# Fitting a helical minibinder to a YlxR family protein

How can a helix grip a surface where oily side chains lie beside exposed backbone and small polar groups? It must cover the former while giving the latter hydrogen-bond partners to replace the water they lose. That is the problem at this site on a YlxR family protein from Propionibacteriaceae, formed by a strand, a helix and nearby loops.

Target sequence: MPIRTCVGCRRTDDQASLVRVARGAAGGVVVSRTAPGRGAWLHPGCGAAALKRRAIPRALRLPVSESAALAEVVAQVDALGPAWAFRPPSD

Starting binder: MNEFYKIERYIKKGKLKKAEKTAKRFYKKYKKKKGLKFDESIKGITRKDVARLFLRLGYYIEFKVKDPKERAKAEERAQKFTKIALKLLKQ

The predicted pose of the binder on its target:
Amino acid sequence: MPIRTCVGCRRTDDQASLVRVARGAAGGVVVSRTAPGRGAWLHPGCGAAALKRRAIPRALRLPVSESAALAEVVAQVDALGPAWAFRPPSD
Amino acid sequence: MNEFYKIERYIKKGKLKKAEKTAKRFYKKYKKKKGLKFDESIKGITRKDVARLFLRLGYYIEFKVKDPKERAKAEERAQKFTKIALKLLKQ
């Protein structure tokens, strides 16, 4: 299981326990495990912390013109929280 | 009877197609009653609870995609649930 660093709290965890945000095919930033390209990984609930650190634009290499529109994805990451309640289905 | 709990149960068991079908039916009923609180027989189920469930469902749909050819369609289905969840959070 791949290990990733949460860009909000900077702690590592199994990728299965983290939420991926990425640039969407139609532009903007989406919560998506399958969207191609660079991803940023966050614990569910770490959206606001990642925003304060400006970690999402840095991790996704967002142009400055697109950096301001992160409130929706941050709200999604935080609404998925808390991390202990985020349990992907097992096989 | 309790579609919210059925969706949760299907997600926990990895039966995501059943979860999706049930979630669509549940939201259709909600739309018909426009502006009404969720069924009081479920006790304490809020718009925020439903939004979280739909966000998790969308993300888990993508988590279970094994065929790379299905990634774009899975992302599209997941984003439909995300859009509904965001509408619920704004009410």
């Amino acid at each position: 299981m791949p290990i990733r660093t949460c860009v909000g709290c900077r702690r590592t965890d199994d990728q299965a326990s983290l939420v991926r945000v990425a640039r969407g095919a139609a532009g903007g930033v989406v919560v998506s495990r399958t969207a191609p390209g660079r991803g940023a990984w966050l614990h569910p609930g770490c959206g606001a912390a990642a925003l304060k650190r400006r970690a999402i634009p840095r991790a996704l290499r967002l142009p400055v013109s697109e950096s301001a529109a992160l409130a929706e994805v941050v709200a999604q990451v935080d609404a998925l929280g808390p991390a202990w309640a985020f349990r992907p289905p097992s096989d | 009877m309790n579609e919210f709990y059925k969706i949760e149960r299907y997600i926990k068991k990895g039966k995501l197609k059943k979860a999706e079908k049930t979630a669509k039916r549940f939201y259709k009923k909600y739309k018909k009653k426009k502006g009404l609180k969720f069924d009081e027989s479920i006790k304490g189920i809020t718009r925020k609870d439903v939004a979280r469930l739909f966000l998790r469902l969308g993300y888990y749909i993508e988590f279970k995609v094994k065929d790379p050819k299905e990634r774009a369609k899975a992302e599209e289905r997941a984003q439909k649930f995300t859009k509904i969840a965001l509408k619920l959070l704004k009410q």

The 91-residue binder meets the site mainly through its third and fourth helices. Every structure here, and every gain, loss or tie, is a computed estimate rather than a measurement. Each round changes the binder and compares it with the reference, the best design so far.

## Round 1: E75S

Q: Binder Glu75, in helix 4, rests against target Ala35. What happens when it shrinks to serine?

A: The change is predicted to boost binding, and it enters the reference. Ser75 only grazes target Thr34, so the gain may come from removing a long, charged side chain beside this loop.

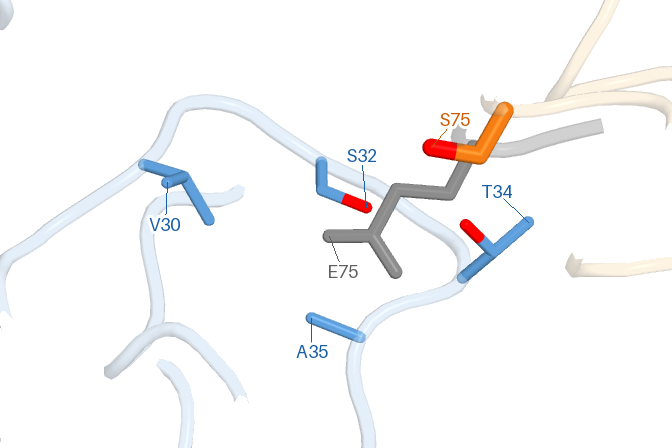
E75S with target Val30, Ser32, Thr34 and Ala35; the old side chain is gray, the new one orange and the target's residues blue. Each close-up shows one of several predicted models, with close polar atoms joined by dashes; the text counts only contacts that most of the models share.

## Round 2: R52I and L89R

Q: Binder Arg52, in helix 3, hydrogen-bonds to the backbone of target Ala79 and Gly81, while Leu89, in helix 4, touches Ala79. What if they become isoleucine and arginine, respectively?

A: The pair is predicted to diminish binding sharply and is dropped. No reliable bound arrangement emerges. Isoleucine cannot make arginine's hydrogen bonds, and Arg89 puts charge at a nonpolar contact; either could be responsible.

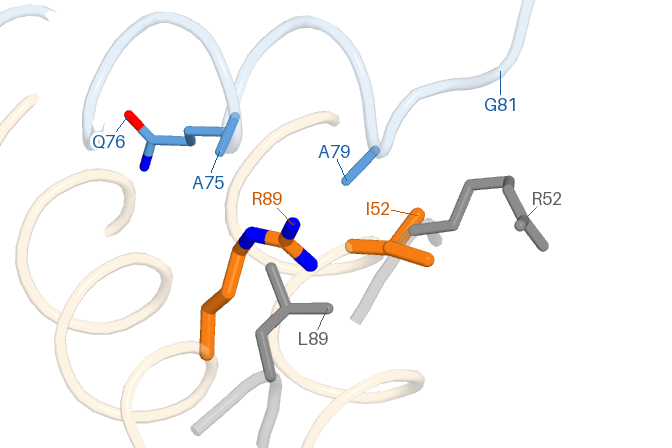
R52I and L89R with target Ala75, Gln76, Ala79 and Gly81.

## Round 3: Y60F

Q: Binder Tyr60, in helix 3, lies along the target loop from Phe86 to Pro89 and hydrogen-bonds to the Arg87 backbone. What does removing its hydroxyl do?

A: Predicted binding is about the same, and the reference keeps tyrosine. Phe60 loses the hydrogen bond but touches the same residues. The ring probably matters more than the hydroxyl, though contacts also rearrange elsewhere.

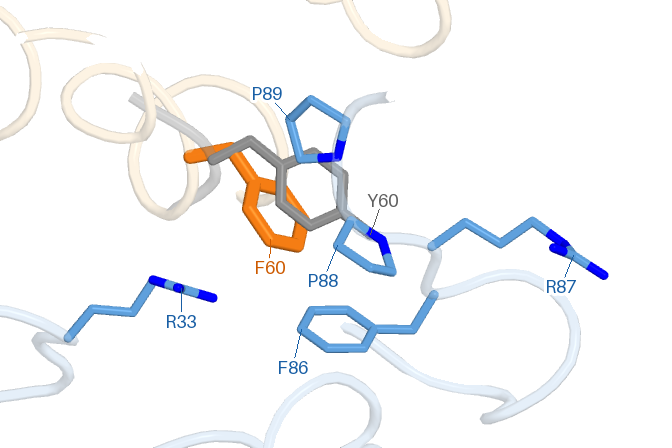
Y60F with target Arg33 and Phe86 through Pro89.

## Round 4: L55E

Q: Binder Leu55, in helix 3, sits against Gln76 and Leu80 of the target helix. How does glutamate fare there?

A: This variant is predicted to bind far more weakly, so leucine stays. The binder cannot be placed with confidence, plausibly because burying a carboxylate against Leu80 is costly.

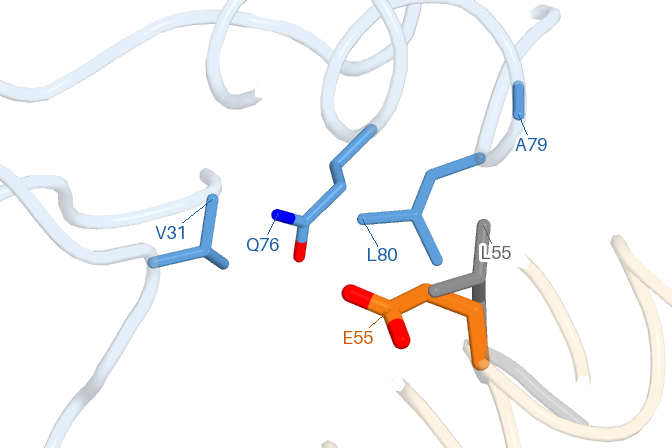
L55E, overlaid on the reference pose, with target Val31, Gln76, Ala79 and Leu80.

## Round 5: R71Q

Q: Binder Arg71, in helix 4, leans on target Thr34. What follows from a shorter, neutral glutamine?

A: The change is predicted to diminish binding greatly and is set aside. The modelled complex becomes uncertain. Arginine's reach or charge may matter, but its modest contact does not explain so large a loss.

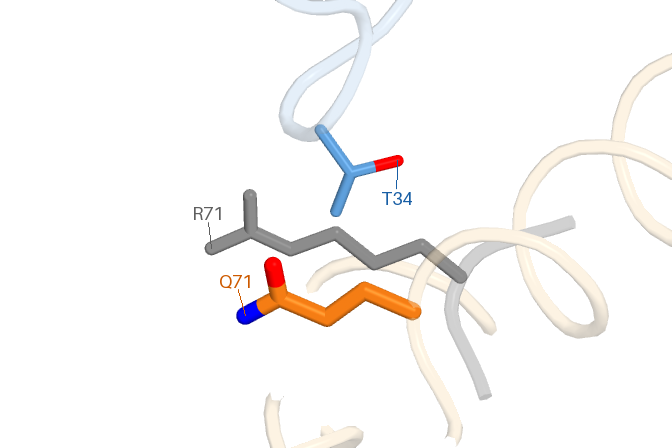
R71Q with target Thr34.

## Round 6: Y59F

Q: Binder Tyr59, in helix 3, hydrogen-bonds to the backbone of target Leu18 and Arg20 and touches Val19, Val31, Arg33 and Phe86. How does phenylalanine compare?

A: The variant is predicted to bind far more tightly and becomes the reference. The binder shifts, with Phe59 meeting target Val31, Arg33, Trp84 and Phe86. Binder Arg52 also reaches Trp84, and binder Lys48 and Arg52 gain hydrogen bonds to the backbone of target Ala79 and Leu80, respectively. Losing the hydroxyl may free the ring to settle among nonpolar neighbours.

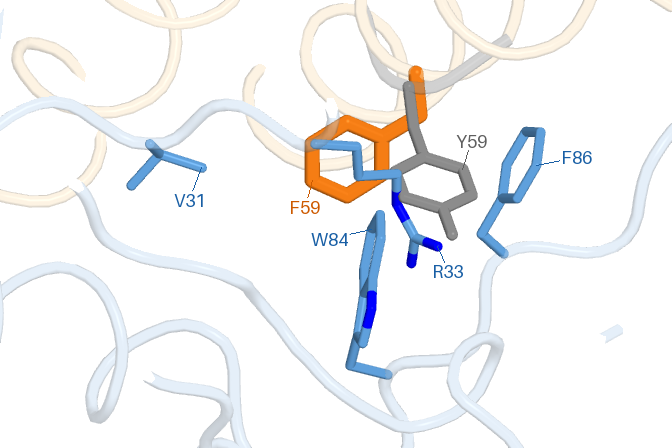
Y59F, the earlier binder overlaid on the new pose, with target Val31, Arg33, Trp84 and Phe86.

## Round 7: F63V

Q: Binder Phe63, in helix 3, presses against target Phe86 and Pro88. What does valine do in its place?

A: It is predicted to diminish binding severely, and Phe63 remains. No convincing complex forms in the model. Valine is nonpolar but probably too short to reach those target rings, and it is less comfortable in a helix.

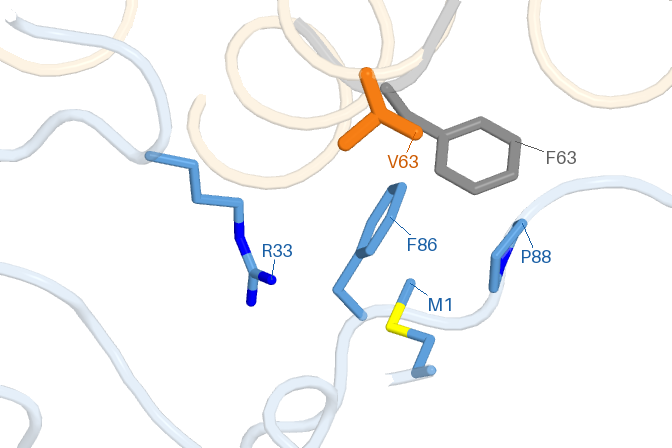
F63V, overlaid on the reference pose, with target Met1, Arg33, Phe86 and Pro88.

## Round 8: E62Q

Q: Binder Glu62, in helix 3, hydrogen-bonds to the side chains of target Ser32 and Thr34 and the backbone of Arg33 and Thr34. What if its carboxylate becomes an amide?

A: The design is predicted to bind much more weakly, with no dependable placement, and is discarded. Glutamine has similar length but loses the charge and swaps an acceptor for a donor, likely a poor match for clustered hydroxyl and backbone NH groups.

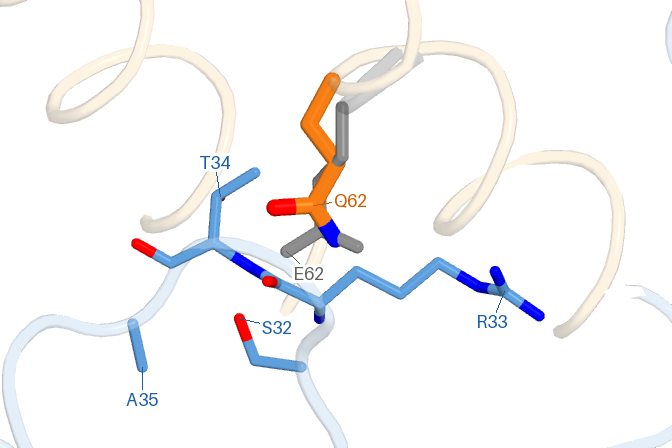
E62Q, overlaid on the reference pose, with target Ser32 through Ala35.

## Round 9: F59L

Q: Binder Phe59 touches target Val31, Arg33, Trp84 and Phe86. What comes of trading it for leucine?

A: Predicted binding holds roughly level, and the reference retains Phe59. The binder moves, with Leu59 still meeting Val31 and Trp84. Since both residues fare better than tyrosine, a wholly nonpolar side chain seems more important here than aromaticity.

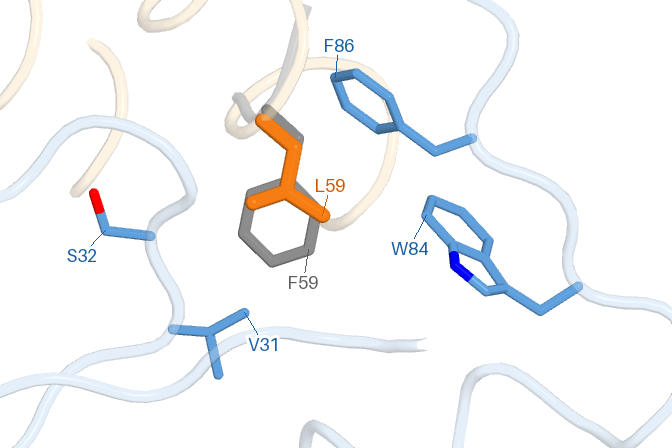
F59L, the earlier binder overlaid on the new pose, with target Val31, Ser32, Trp84 and Phe86.

## Round 10: Y60I

Q: Binder Tyr60 now rests on target Phe86 and Pro89. How does isoleucine perform?

A: The change is predicted to diminish binding greatly, so tyrosine stays. Ile60 touches the same partners, leaving the loss unexplained by contacts alone. Given the earlier tie with phenylalanine, a flat ring may fit better than a branched chain.

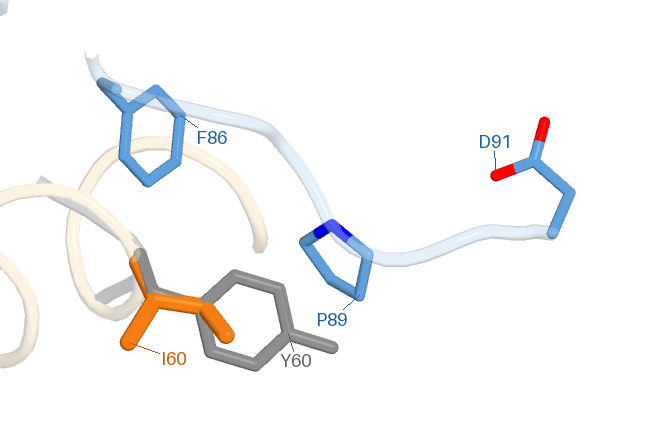
Y60I with target Phe86, Pro89 and Asp91.

## Round 11: R56Y and T82S

Q: Binder Arg56, in helix 3, touches target Trp84 and Phe86 and hydrogen-bonds to the Ala85 backbone. Binder Thr82, in helix 4, bonds to the backbone of target Val31. What do tyrosine at 56 and serine at 82 do together?

A: They are predicted to boost binding, and both join the reference. Tyr56 lies against target Phe86 and Arg87 and hydrogen-bonds to the Arg87 backbone. Ser82 preserves the Val31 bond, while binder Ser75 gains one to the backbone of target Ala35. A ring with a polar tip may suit the loop around Phe86, but neither change can be credited alone.

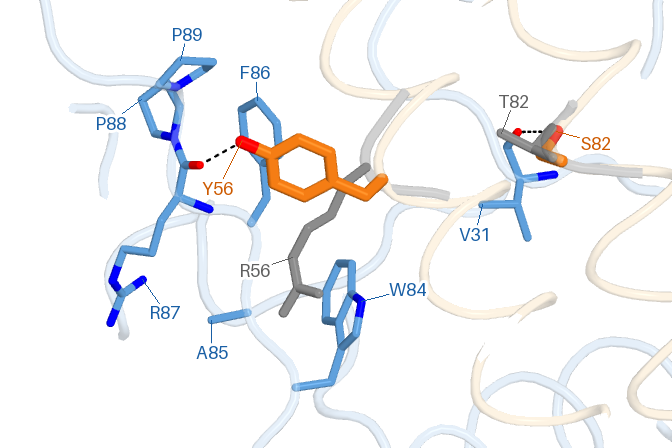
R56Y and T82S with target Val31 and Trp84 through Pro89.

## Round 12: L55H

Q: Binder Leu55 now contacts target Leu80 and Trp84. What happens with histidine?

A: The variant is predicted to bind far more weakly and is not kept. Its position on the target is unresolved. As with glutamate, a polar group probably fits poorly against this hydrophobic patch, though shape may also count.

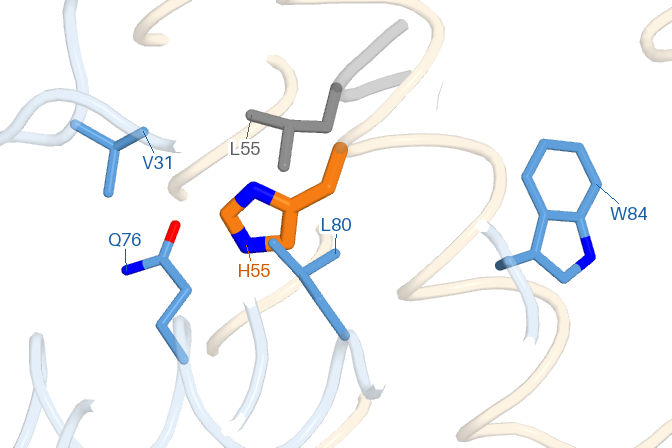
L55H with target Val31, Gln76, Leu80 and Trp84.

## Round 13: S75V

Q: Binder Ser75 now sits against target Thr34 and Ala35, hydrogen-bonding to Ser32, to the Ala35 backbone and, through its own backbone, to Thr34. What is the effect of valine?

A: Valine is predicted to diminish binding, so serine is retained. Val75 touches Ala35 but makes none of those bonds. With glutamate also behind serine, this spot appears to favor a small hydroxyl-bearing residue.

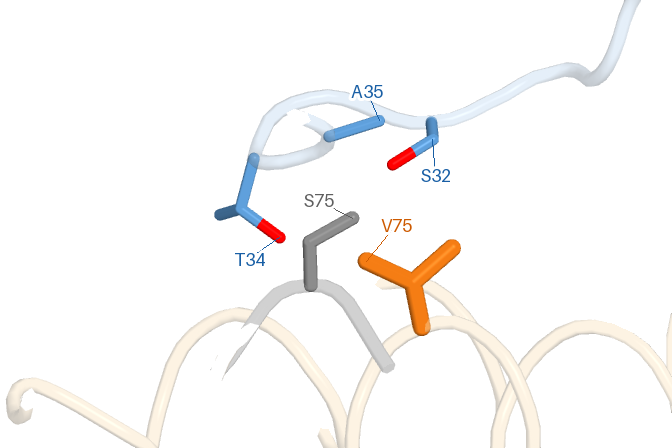
S75V with target Ser32, Thr34 and Ala35.

## Round 14: E62R

Q: Binder Glu62 hydrogen-bonds along target Ser32, Arg33 and Thr34. What does reversing its charge with arginine do?

A: The reversal is predicted to diminish binding steeply and is dropped. No trustworthy arrangement results. Arginine presumably presents donors to other donors, and brings positive charge close to target Arg33.

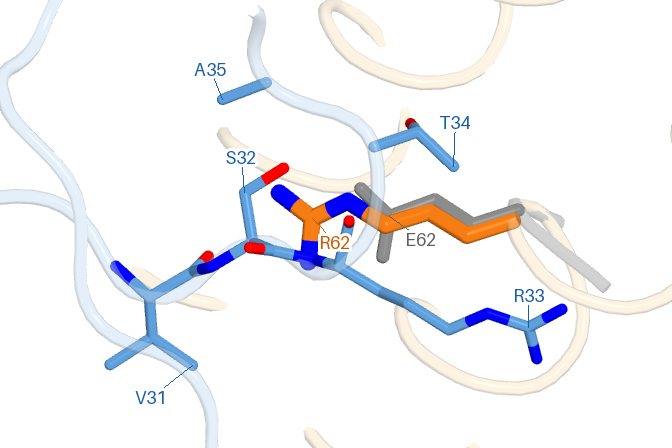
E62R, overlaid on the reference pose, with target Val31 through Ala35.

## Round 15: E62M

Q: Besides hydrogen-bonding, binder Glu62 nestles against target Ser32 through Thr34. How does a flexible, nonpolar methionine fare?

A: This design is predicted to bind much more weakly, and the reference stands. The model finds no secure fit, suggesting that surface contact cannot replace the carboxylate's hydrogen bonds.

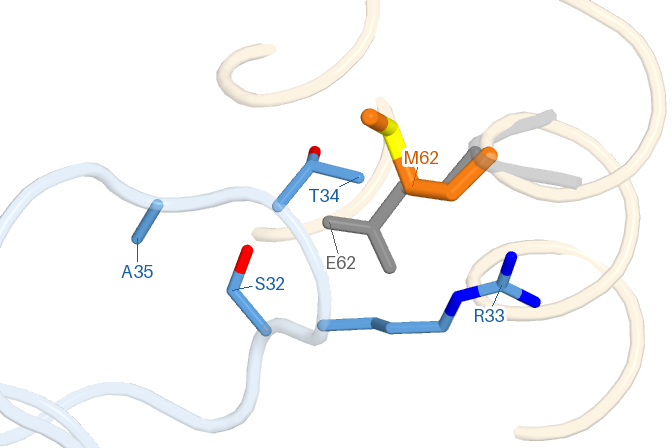
E62M, overlaid on the reference pose, with target Ser32 through Ala35.

## Round 16: L55F and E62D

Q: Binder Leu55 touches target Leu80 and Trp84, and binder Glu62 bonds to target Ser32 through Thr34. What if they become phenylalanine and aspartate, respectively?

A: Together they are predicted to diminish binding heavily, and neither is kept. The binder's placement is unclear. Aspartate may fall short of its partners, or phenylalanine may crowd its patch; this round cannot separate the two.

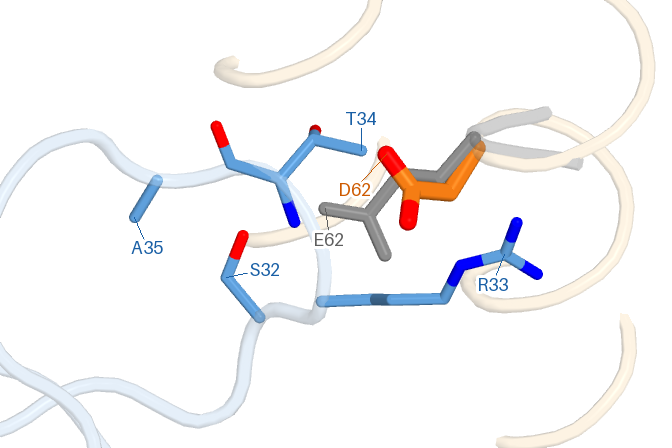
E62D, overlaid on the reference pose, with target Ser32 through Ala35.

## Round 17: F63R

Q: Binder Phe63 lies against target Phe86 and Pro88. What does arginine, long and flat-tipped, do here?

A: The variant is predicted to bind far more weakly and is left behind. The binder shifts, Arg63 merely brushes target Ala16 and Pro88, and binder Phe59 loses contact with target Phe86. A charged tip seems a poor substitute for a nonpolar ring.

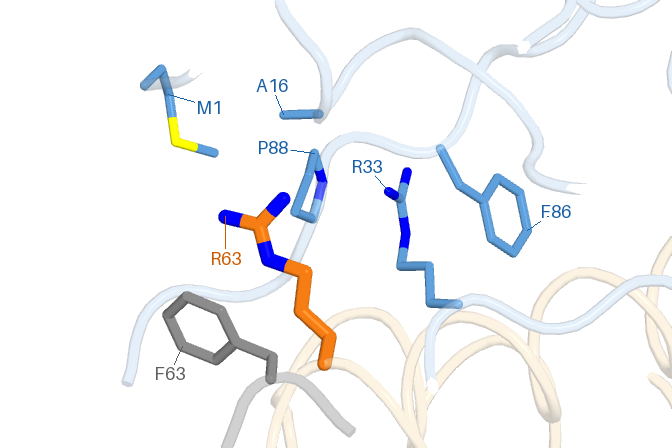
F63R with target Met1, Ala16, Arg33, Phe86 and Pro88.

## Round 18: F63K

Q: What if lysine replaces binder Phe63 beside target Phe86 and Pro88?

A: Lysine is predicted to diminish binding sharply, so phenylalanine stays. Lys63 makes no consistent contact with the target, and binder Phe59 parts from target Trp84. Taken with valine and arginine, this suggests a need for both bulk and nonpolar character.

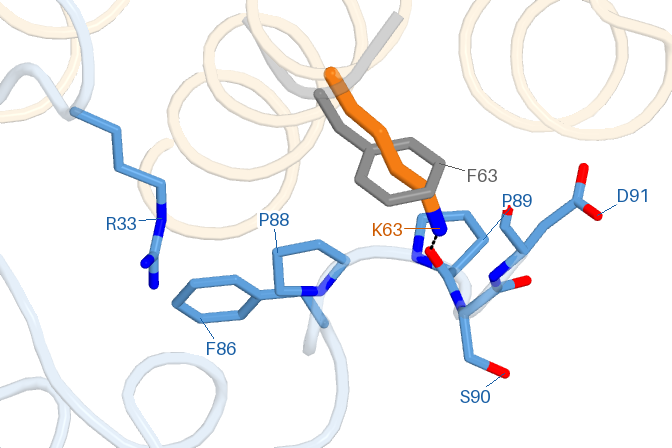
F63K with target Arg33, Phe86 and Pro88 through Asp91.

## Round 19: E62Y

Q: Binder Glu62 engages hydroxyl and backbone groups across target Ser32 through Thr34. How does tyrosine compare?

A: With tyrosine, the design is predicted to bind far more weakly, and glutamate remains. There is no well-defined complex to inspect. A neutral hydroxyl on a bulky ring probably cannot reproduce the carboxylate's network.

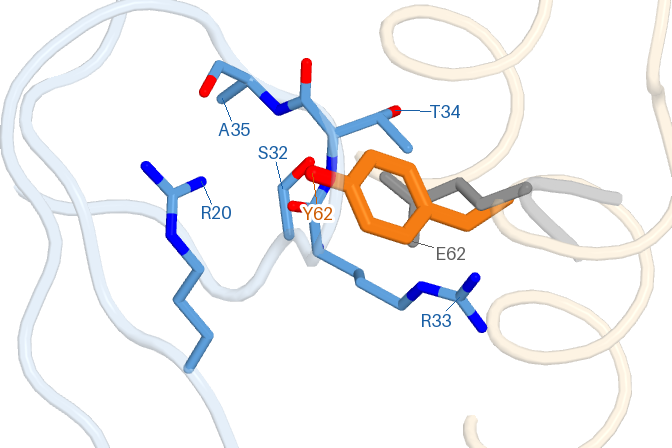
E62Y, overlaid on the reference pose, with target Arg20 and Ser32 through Ala35.

## What this target wants from a binder

The best design is the reference from round 11. It carries R56Y, Y59F, E75S and T82S and is predicted to bind far more tightly than the start, with a confidently modelled interface.

Final binder: MNEFYKIERYIKKGKLKKAEKTAKRFYKKYKKKKGLKFDESIKGITRKDVARLFLYLGFYIEFKVKDPKERAKASERAQKFSKIALKLLKQ

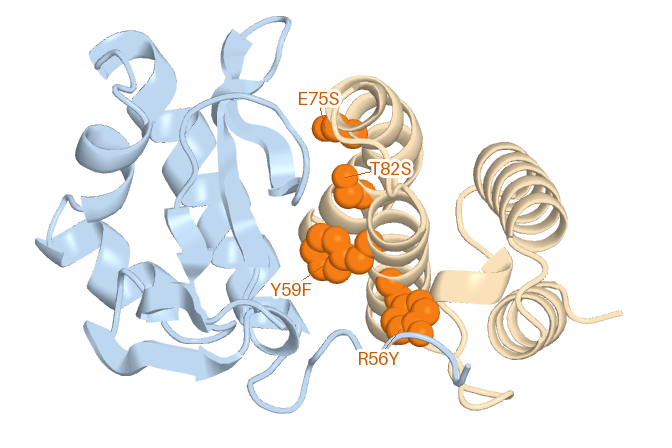
The final complex, with the target pale blue, the binder pale orange and side chains that differ from the start as orange spheres.

The predictions favor a largely nonpolar face on binder helix 3. Leu55 covers target Leu80 and Trp84, phenylalanine or leucine at 59 meets target Val31 and Trp84, and aromatic rings at 60 and 63 lie against target Phe86 and the nearby prolines. Binder Tyr56 extends this face, though it is supported only in combination with Ser82.

For target Ser32 through Ala35, they favor closely matched polar partners: glutamate at 62, which no tested replacement approaches, and a small serine at 75. They also favor keeping binder Arg71, for unclear reasons, and Arg52 and Leu89, which are tested only together.

The choices to avoid, on these predictions, are polar residues at 55, tyrosine's hydroxyl at 59, isoleucine at 60, neutral or positive residues at 62, small or positively charged residues at 63, and valine or glutamate at 75.